# Binding a DUF2513 domain-containing protein with a minibinder

The site on this DUF2513 domain-containing protein, from an unclassified Mesorhizobium, poses a problem of mixed chemistry. Acidic, polar and hydrophobic side chains lie close together across strands, loops and helices, and a 77-residue helical minibinder has to accommodate them on one surface.

Target sequence: MPTLSDSYEVIGRILAKLILNGLRRQELEAKPIYSENYPTGDDVHHFVDVMEWLRAEGLVTVLSQNIAGGYFGAQLTAKGIVAIEKGSFNGSSSIRETVEARPGGLTSDNYGKIGSFVGGLIGGFAQSAQ

Starting binder: MPERIKEIFRELFPEALENLNEEEIDRTIEQVYDIFEAYPDNPDSEDFKGFLSVAQYIFGKYDPDKFYKFADAIKKQ

Predicted complex (target, then binder):
């Protein structure tokens, strides 16, 4: 069963892929997110859960979703761009700067830190709206 | 992937291809095909049950017989 920490890592990996393609819409699927062989059905389900959370929170938009748990035309929203540009992520560095500095990939721990930072931002947005 | 497999998929799952353009349809069939090659066609396998769980989650319903027919078509190629 995936934990919130597992979800944070998946969030970080998805956001990194979106950052590295700029505003160009791209296909996302579970396989490249999980660096093993083919992901299990539970892994694909978890990937879809995270994507739907990102969409519901207004960070990511997609053009379509398919039966395999893949997405077409995925792109950061304006709210997503604000989140990844926050300079308080790592000292004075934003998520975008951190990802672009290592286009070949980050560690699982660093992806998890990206996810938890974004989770905190969304929690803060919800608090302010009350 | 053989063109016959694409034709069979389109007949079995027309609702799954709704609102997709031709390139997206090809990618979708390719993704499902790869899943079925990675999973055994045994209905009790954890991997196959995992895929059915994803399909049910996304579409809210699925017909297991259609998935078995698709798996059978792949085996016969």
């Amino acid at each position: 069963m995936p934990t919130l920490s597992d979800s944070y890592e998946v969030i970080g990996r998805i956001l990194a892929k979106l950052i590295l393609n700029g505003l160009r819409r791209q296909e996302l699927e579970a396989k490249p997110i999980y660096s093993e062989n083919y992901p299990t059905g539970d892994d694909v389900h978890h990937f879809v859960d995270v994507m739907e959370w990102l969409r519901a929170e207004g960070l990511v938009t997609v053009l379509s979703q398919n039966i395999a748990g893949g997405y077409f035309g995925a792109q950061l929203t304006a709210k997503g761009i604000v989140a990844i540009e926050k300079g308080s992520f790592n000292g004075s560095s934003s998520i975008r700067e951190t990802v672009e500095a290592r286009p070949g990939g980050l560690t699982s721990d660093n992806y998890g830190k990206i996810g938890s930072f974004v989770g905190g931002l969304i929690g803060g947005f919800a608090q302010s709206a009350q | 992937m053989p063109e016959r497999i694409k034709e069979i998929f389109r007949e079995l799952f027309p609702e799954a291809l709704e609102n997709l353009n031709e390139e997206e349809i090809d990618r979708t069939i390719e993704q499902v095909y790869d899943i079925f090659e990675a999973y055994p066609d045994n209905p009790d396998s954890e991997d196959f049950k995992g895929f059915l769980s994803v399909a049910q989650y996304i579409f809210g319903k699925y017909d297991p017989d259609k998935f078995y027919k698709f798996a059978d078509a792949i085996k016969k190629q």

All structures and outcomes here are computed predictions, and none has been checked by experiment. Each step makes one mutation in the running best binder, and only improvements are carried forward.

## 1. L to F at position 20

Binder L20 sits in a loop and rests against target F72. The F20 variant, modelled in complex with the target, is seemingly a stronger binder than the starting design.

The ring keeps the contact with target F72 and also reaches N66, although binder Q31 loses its contact with target A68. A broader, aromatic side chain probably covers these strands better. F20 is carried forward.

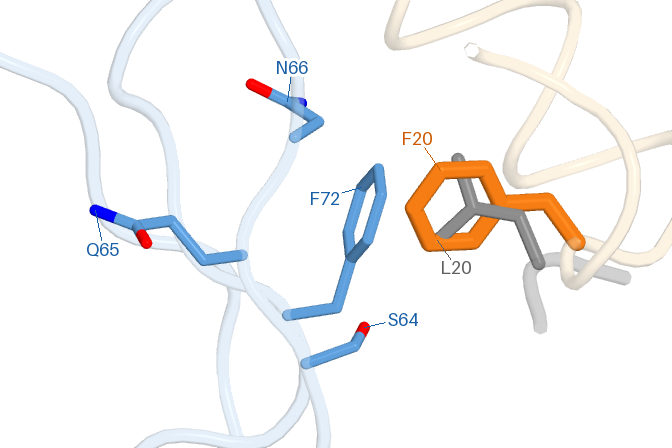
L to F at position 20, with the old side chain gray, the new one orange, and target S64, Q65, N66 and F72 blue. In every panel, a dashed line is a polar contact in that particular model; some don't hold up in repeat predictions, and the text doesn't count them.

## 2. I to L at position 35

Binder I35, in helix 2, lies against target Y38. Once it becomes L, the binder is predicted to grip the target more tightly than the running best does.

L35 only grazes target P39, V44 and A68. Other contacts shift, with binder V54 trading target H45 for G41 and binder I58 meeting target I67. The gain may come from a resettling of the interface. L35 is kept.

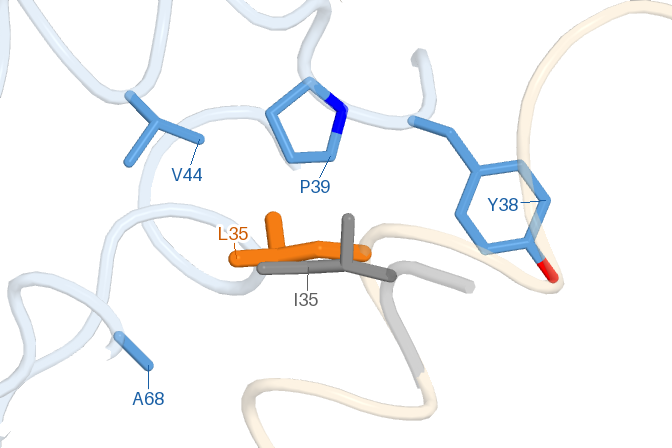
I to L at position 35, with target Y38, P39, V44 and A68.

## 3. V to Y at position 32

Binder V32, also in helix 2, contacts target A68. The Y32 variant is expected to show far weaker binding than the running best.

No reliable bound arrangement emerges. The likely reason is that a large ring cannot fit where V meets the target loop.

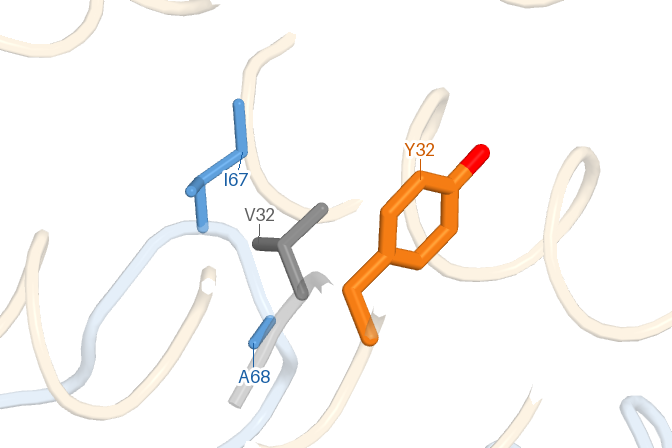
V to Y at position 32, laid onto the earlier design's pose, with target I67 and A68.

## 4. Q to M at position 31

Binder Q31, in helix 2, hydrogen-bonds to target E27 and N66 and leans on E29. By prediction, M here is probably a neutral change.

M31 gives up the hydrogen bonds and lies against target E29 and F72, so added packing may offset the lost polar contacts. Q31 stays.

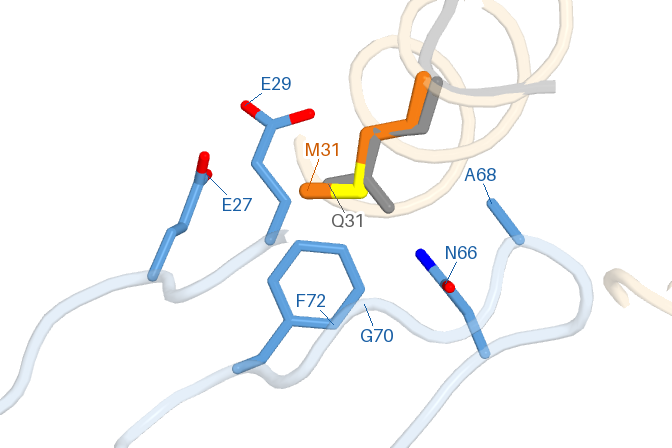
Q to M at position 31, with target E27, E29, N66 and F72.

## 5. A to G at position 16

Binder A16 sets its methyl group against target I67 from a loop. In the modelled complex, the G16 variant appears to be a much weaker binder than the running best.

G16 makes no lasting target contact, and binder I58 also loses target I67, though binder F13 gains it. Removing the methyl probably leaves a gap and makes the loop more flexible.

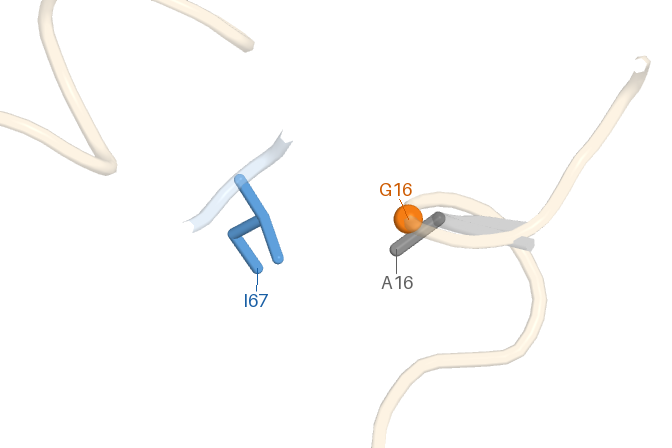
A to G at position 16, with target I67.

## 6. F to L at position 51

Binder F51, in helix 3, has no consistent target contact at this stage. With L in its place, the computed grip is looser than that of the running best.

L51 just brushes target G41, V44 and A68, while contacts shift at binder V54 and I58. These contacts do not clearly explain the loss; the ring may help hold helix 3 in position.

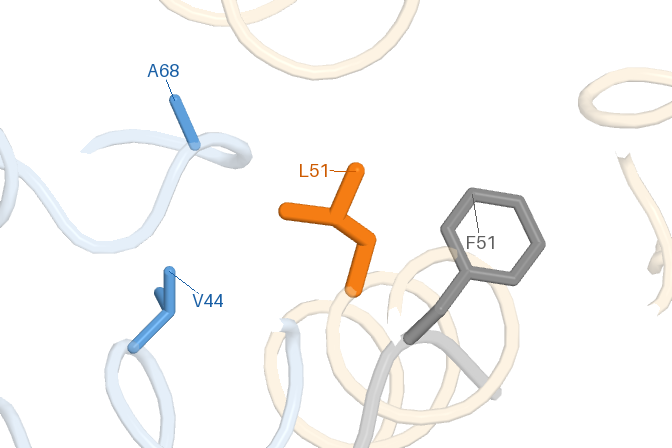
F to L at position 51, the old binder laid onto the new pose, with target V44 and A68.

## 7. R to K at position 27

Binder R27, in helix 2, forms salt bridges with target E27 and E29 and lies against F72. The K27 variant is predicted to show weaker binding than the running best.

K27 retains target E27 and F72 but loses the bridge to E29. The broad guanidinium group of R probably spans both acids in a way that a single amine cannot.

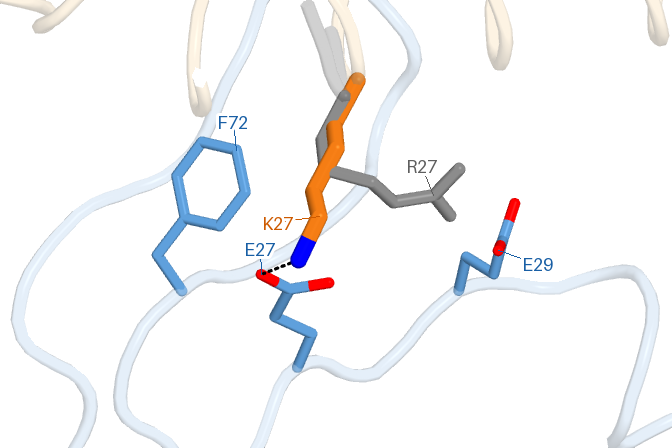
R to K at position 27, with target E27, E29 and F72.

## 8. Q to K at position 31

Binder Q31 hydrogen-bonds to target E27 and N66, beside E29. The prediction marks the K variant as probably a far worse binder than the running best.

It cannot be placed on the target with confidence, despite the nearby acids. Since uncharged Q and M both fit, the cost may lie in partly burying a charge.

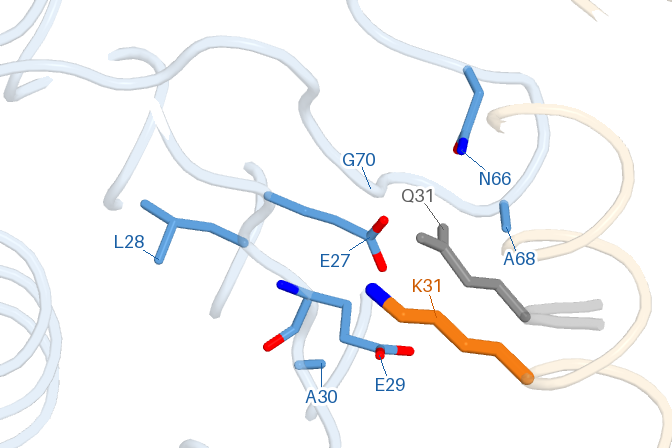
Q to K at position 31, laid onto the earlier design's pose, with target E27, E29, N66 and A68.

## 9. V to M at position 54

Binder V54, in helix 3, touches target G41. Modelled with the target, the M54 variant is seemingly a stronger binder than the running best.

M54 reaches target V44, H45, V48 and G69. Elsewhere, binder F13, Q31 and Y39 gain contacts with target I67, A68 and T40 respectively, while binder I58 loses target I67. The long, flexible side chain plausibly fills space between the target's helix and strand. M54 is carried forward.

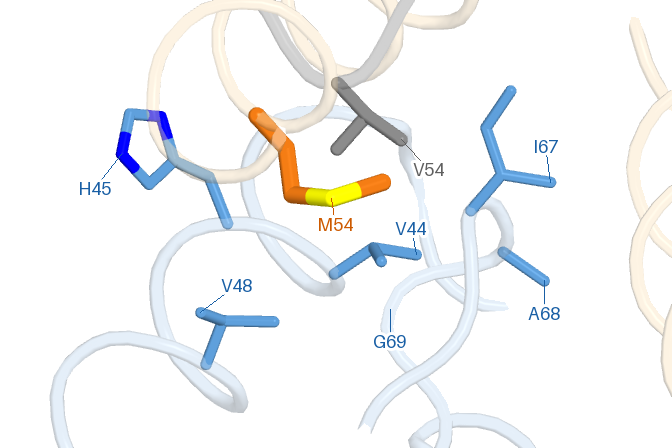
V to M at position 54, the old binder laid onto the new pose, with target V44, H45, V48 and G69.

## 10. Y to R at position 57

Binder Y57, in helix 3, rests on target H45. Once it becomes R, the binder is expected to grip about as tightly as the running best does.

R57 exchanges that packing for a salt bridge with target D49, apparently an even trade. Y57 stays.

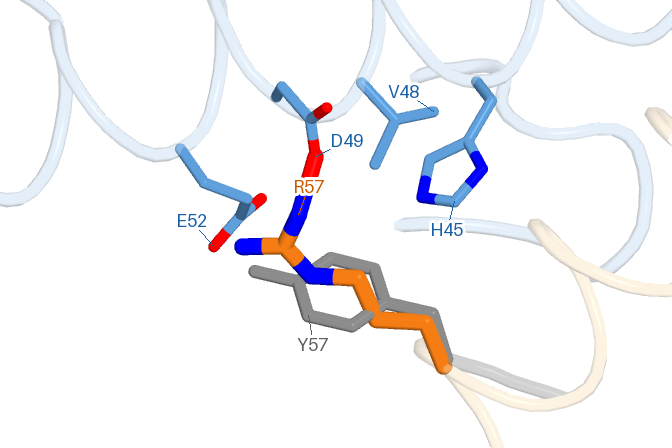
Y to R at position 57, with target H45, V48, D49 and E52.

## 11. F to D at position 51

In the running best, binder F51 now contacts target A68. The D51 variant is predicted to show far weaker binding.

The complex has no dependable structure. Losing the ring may undermine hydrophobic packing, and a carboxylate is probably unwelcome near target D42 and D43.

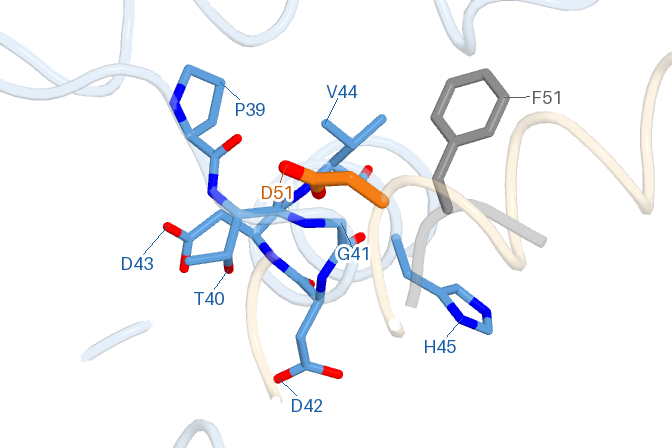
F to D at position 51, laid onto the earlier design's pose, with target P39 through H45.

## 12. D to E at position 34

Binder D34, in helix 2, makes only glancing contact with target K31. The computed verdict on E is that it probably changes little.

The longer E34 forms a salt bridge with target K31 but approaches the like charge of target E29, and binder E46 comes near target D42. Attraction and repulsion may cancel. D34 stays.

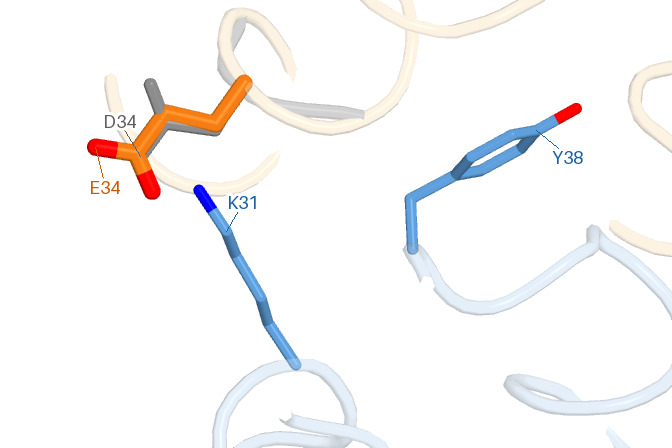
D to E at position 34, with target K31 and Y38.

## 13. V to A at position 32

Binder V32 still sits against target A68. The A32 variant, as modelled, seems a weaker binder than the running best.

A32 hardly reaches target A68, and binder Q31 loses its contact there too. Together with step 3, this suggests a space sized for a modest side chain.

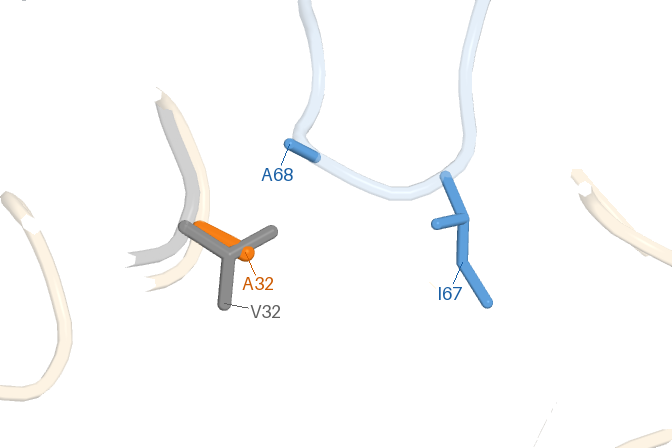
V to A at position 32, with target I67 and A68.

## 14. Q to M at position 31

With M54 present, binder Q31 touches target A68 as well as E29, and still hydrogen-bonds to E27 and N66. After mutation to M, the predicted grip is about as tight as that of the running best.

M31 lies against target E27, E29, A68 and F72. Packing again seems to compensate for the hydrogen bonds, and Q31 stays.

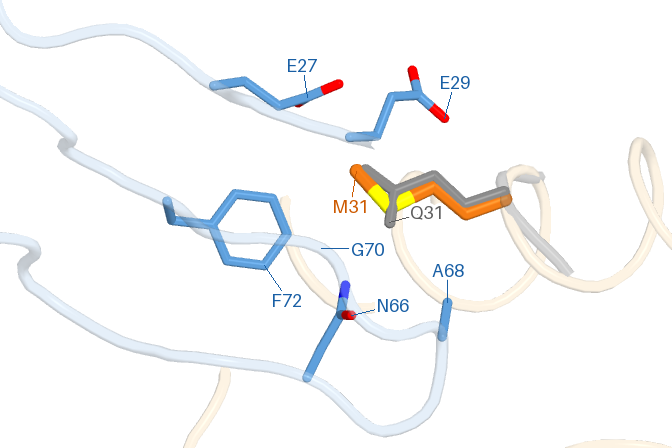
Q to M at position 31, with target E27, E29, N66, A68 and F72.

## 15. I to L at position 58

Binder I58, in helix 3, contacts target V48 and Q65. The L58 variant is expected to show binding on par with the running best.

L58 keeps target V48 and swaps Q65 for E52. Either isomer apparently covers V48 adequately, and I58 stays.

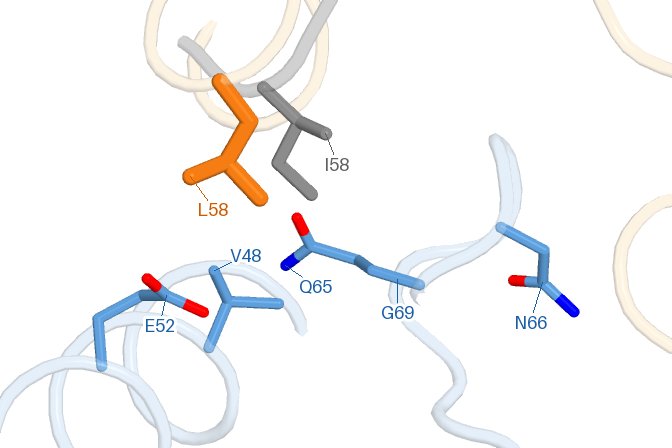
I to L at position 58, with target V48, E52 and Q65.

## 16. F to I at position 13

Binder F13 reaches from a loop to target I67. By prediction, the I13 variant is probably a much worse binder than the running best.

No trustworthy binding pose is found. The shorter, branched side chain may fail both to reach target I67 and to support the binder residues around it.

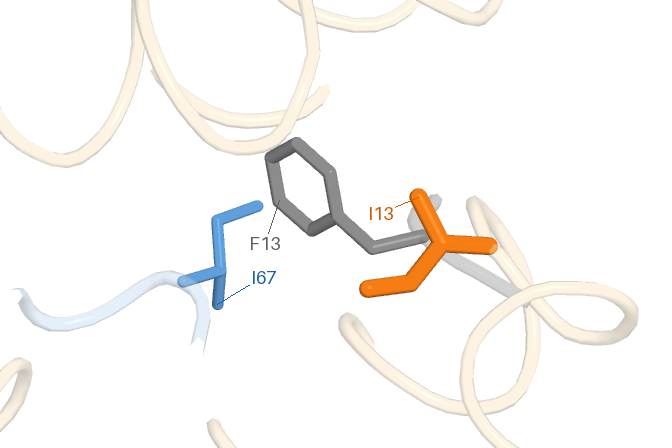
F to I at position 13, laid onto the earlier design's pose, with target I67.

## What this target wants from a binder

The best design combines L to F at position 20, I to L at position 35 and V to M at position 54. It is predicted to bind far better than the start, with a confidently modelled interface.

Final binder: MPERIKEIFRELFPEALENFNEEEIDRTIEQVYDLFEAYPDNPDSEDFKGFLSMAQYIFGKYDPDKFYKFADAIKKQ

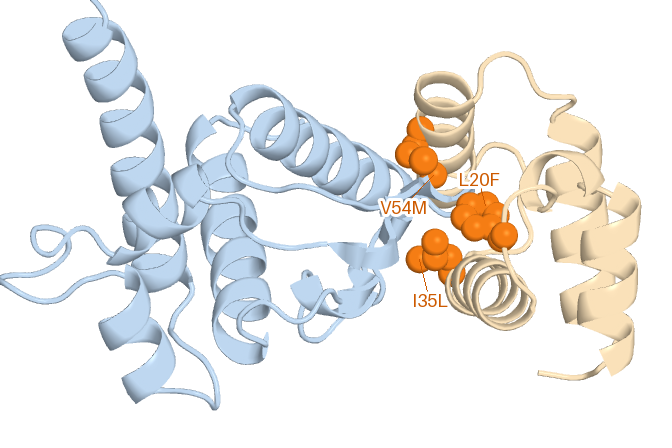
The final complex, with the target pale blue, the binder pale orange, and side chains that differ from the start as orange spheres.

The predictions favor a closely fitted hydrophobic surround for the target loop at I67 and A68. Binder F13, A16, F59, Y62 and F67 gather around target I67, while binder V32 and F51 meet target A68. Nearby, they favor an aromatic F20 over target N66 and F72, L35 beside target P39 and V44, and a long, nonpolar M54 against target V44, H45 and V48.

At the polar edge, they favor binder R27, which bridges target E27 and E29. Binder position 31 accepts uncharged Q or M, and there is similar latitude for D or E at 34, Y or R at 57, and I or L at 58.

The predictions argue most strongly against a bulky ring at binder position 32, K at 31, D at 51, G at 16 and I at 13. They also disfavor A at 32, L at 51 and K at 27, so size and shape appear to matter even when charge or hydrophobic character is preserved.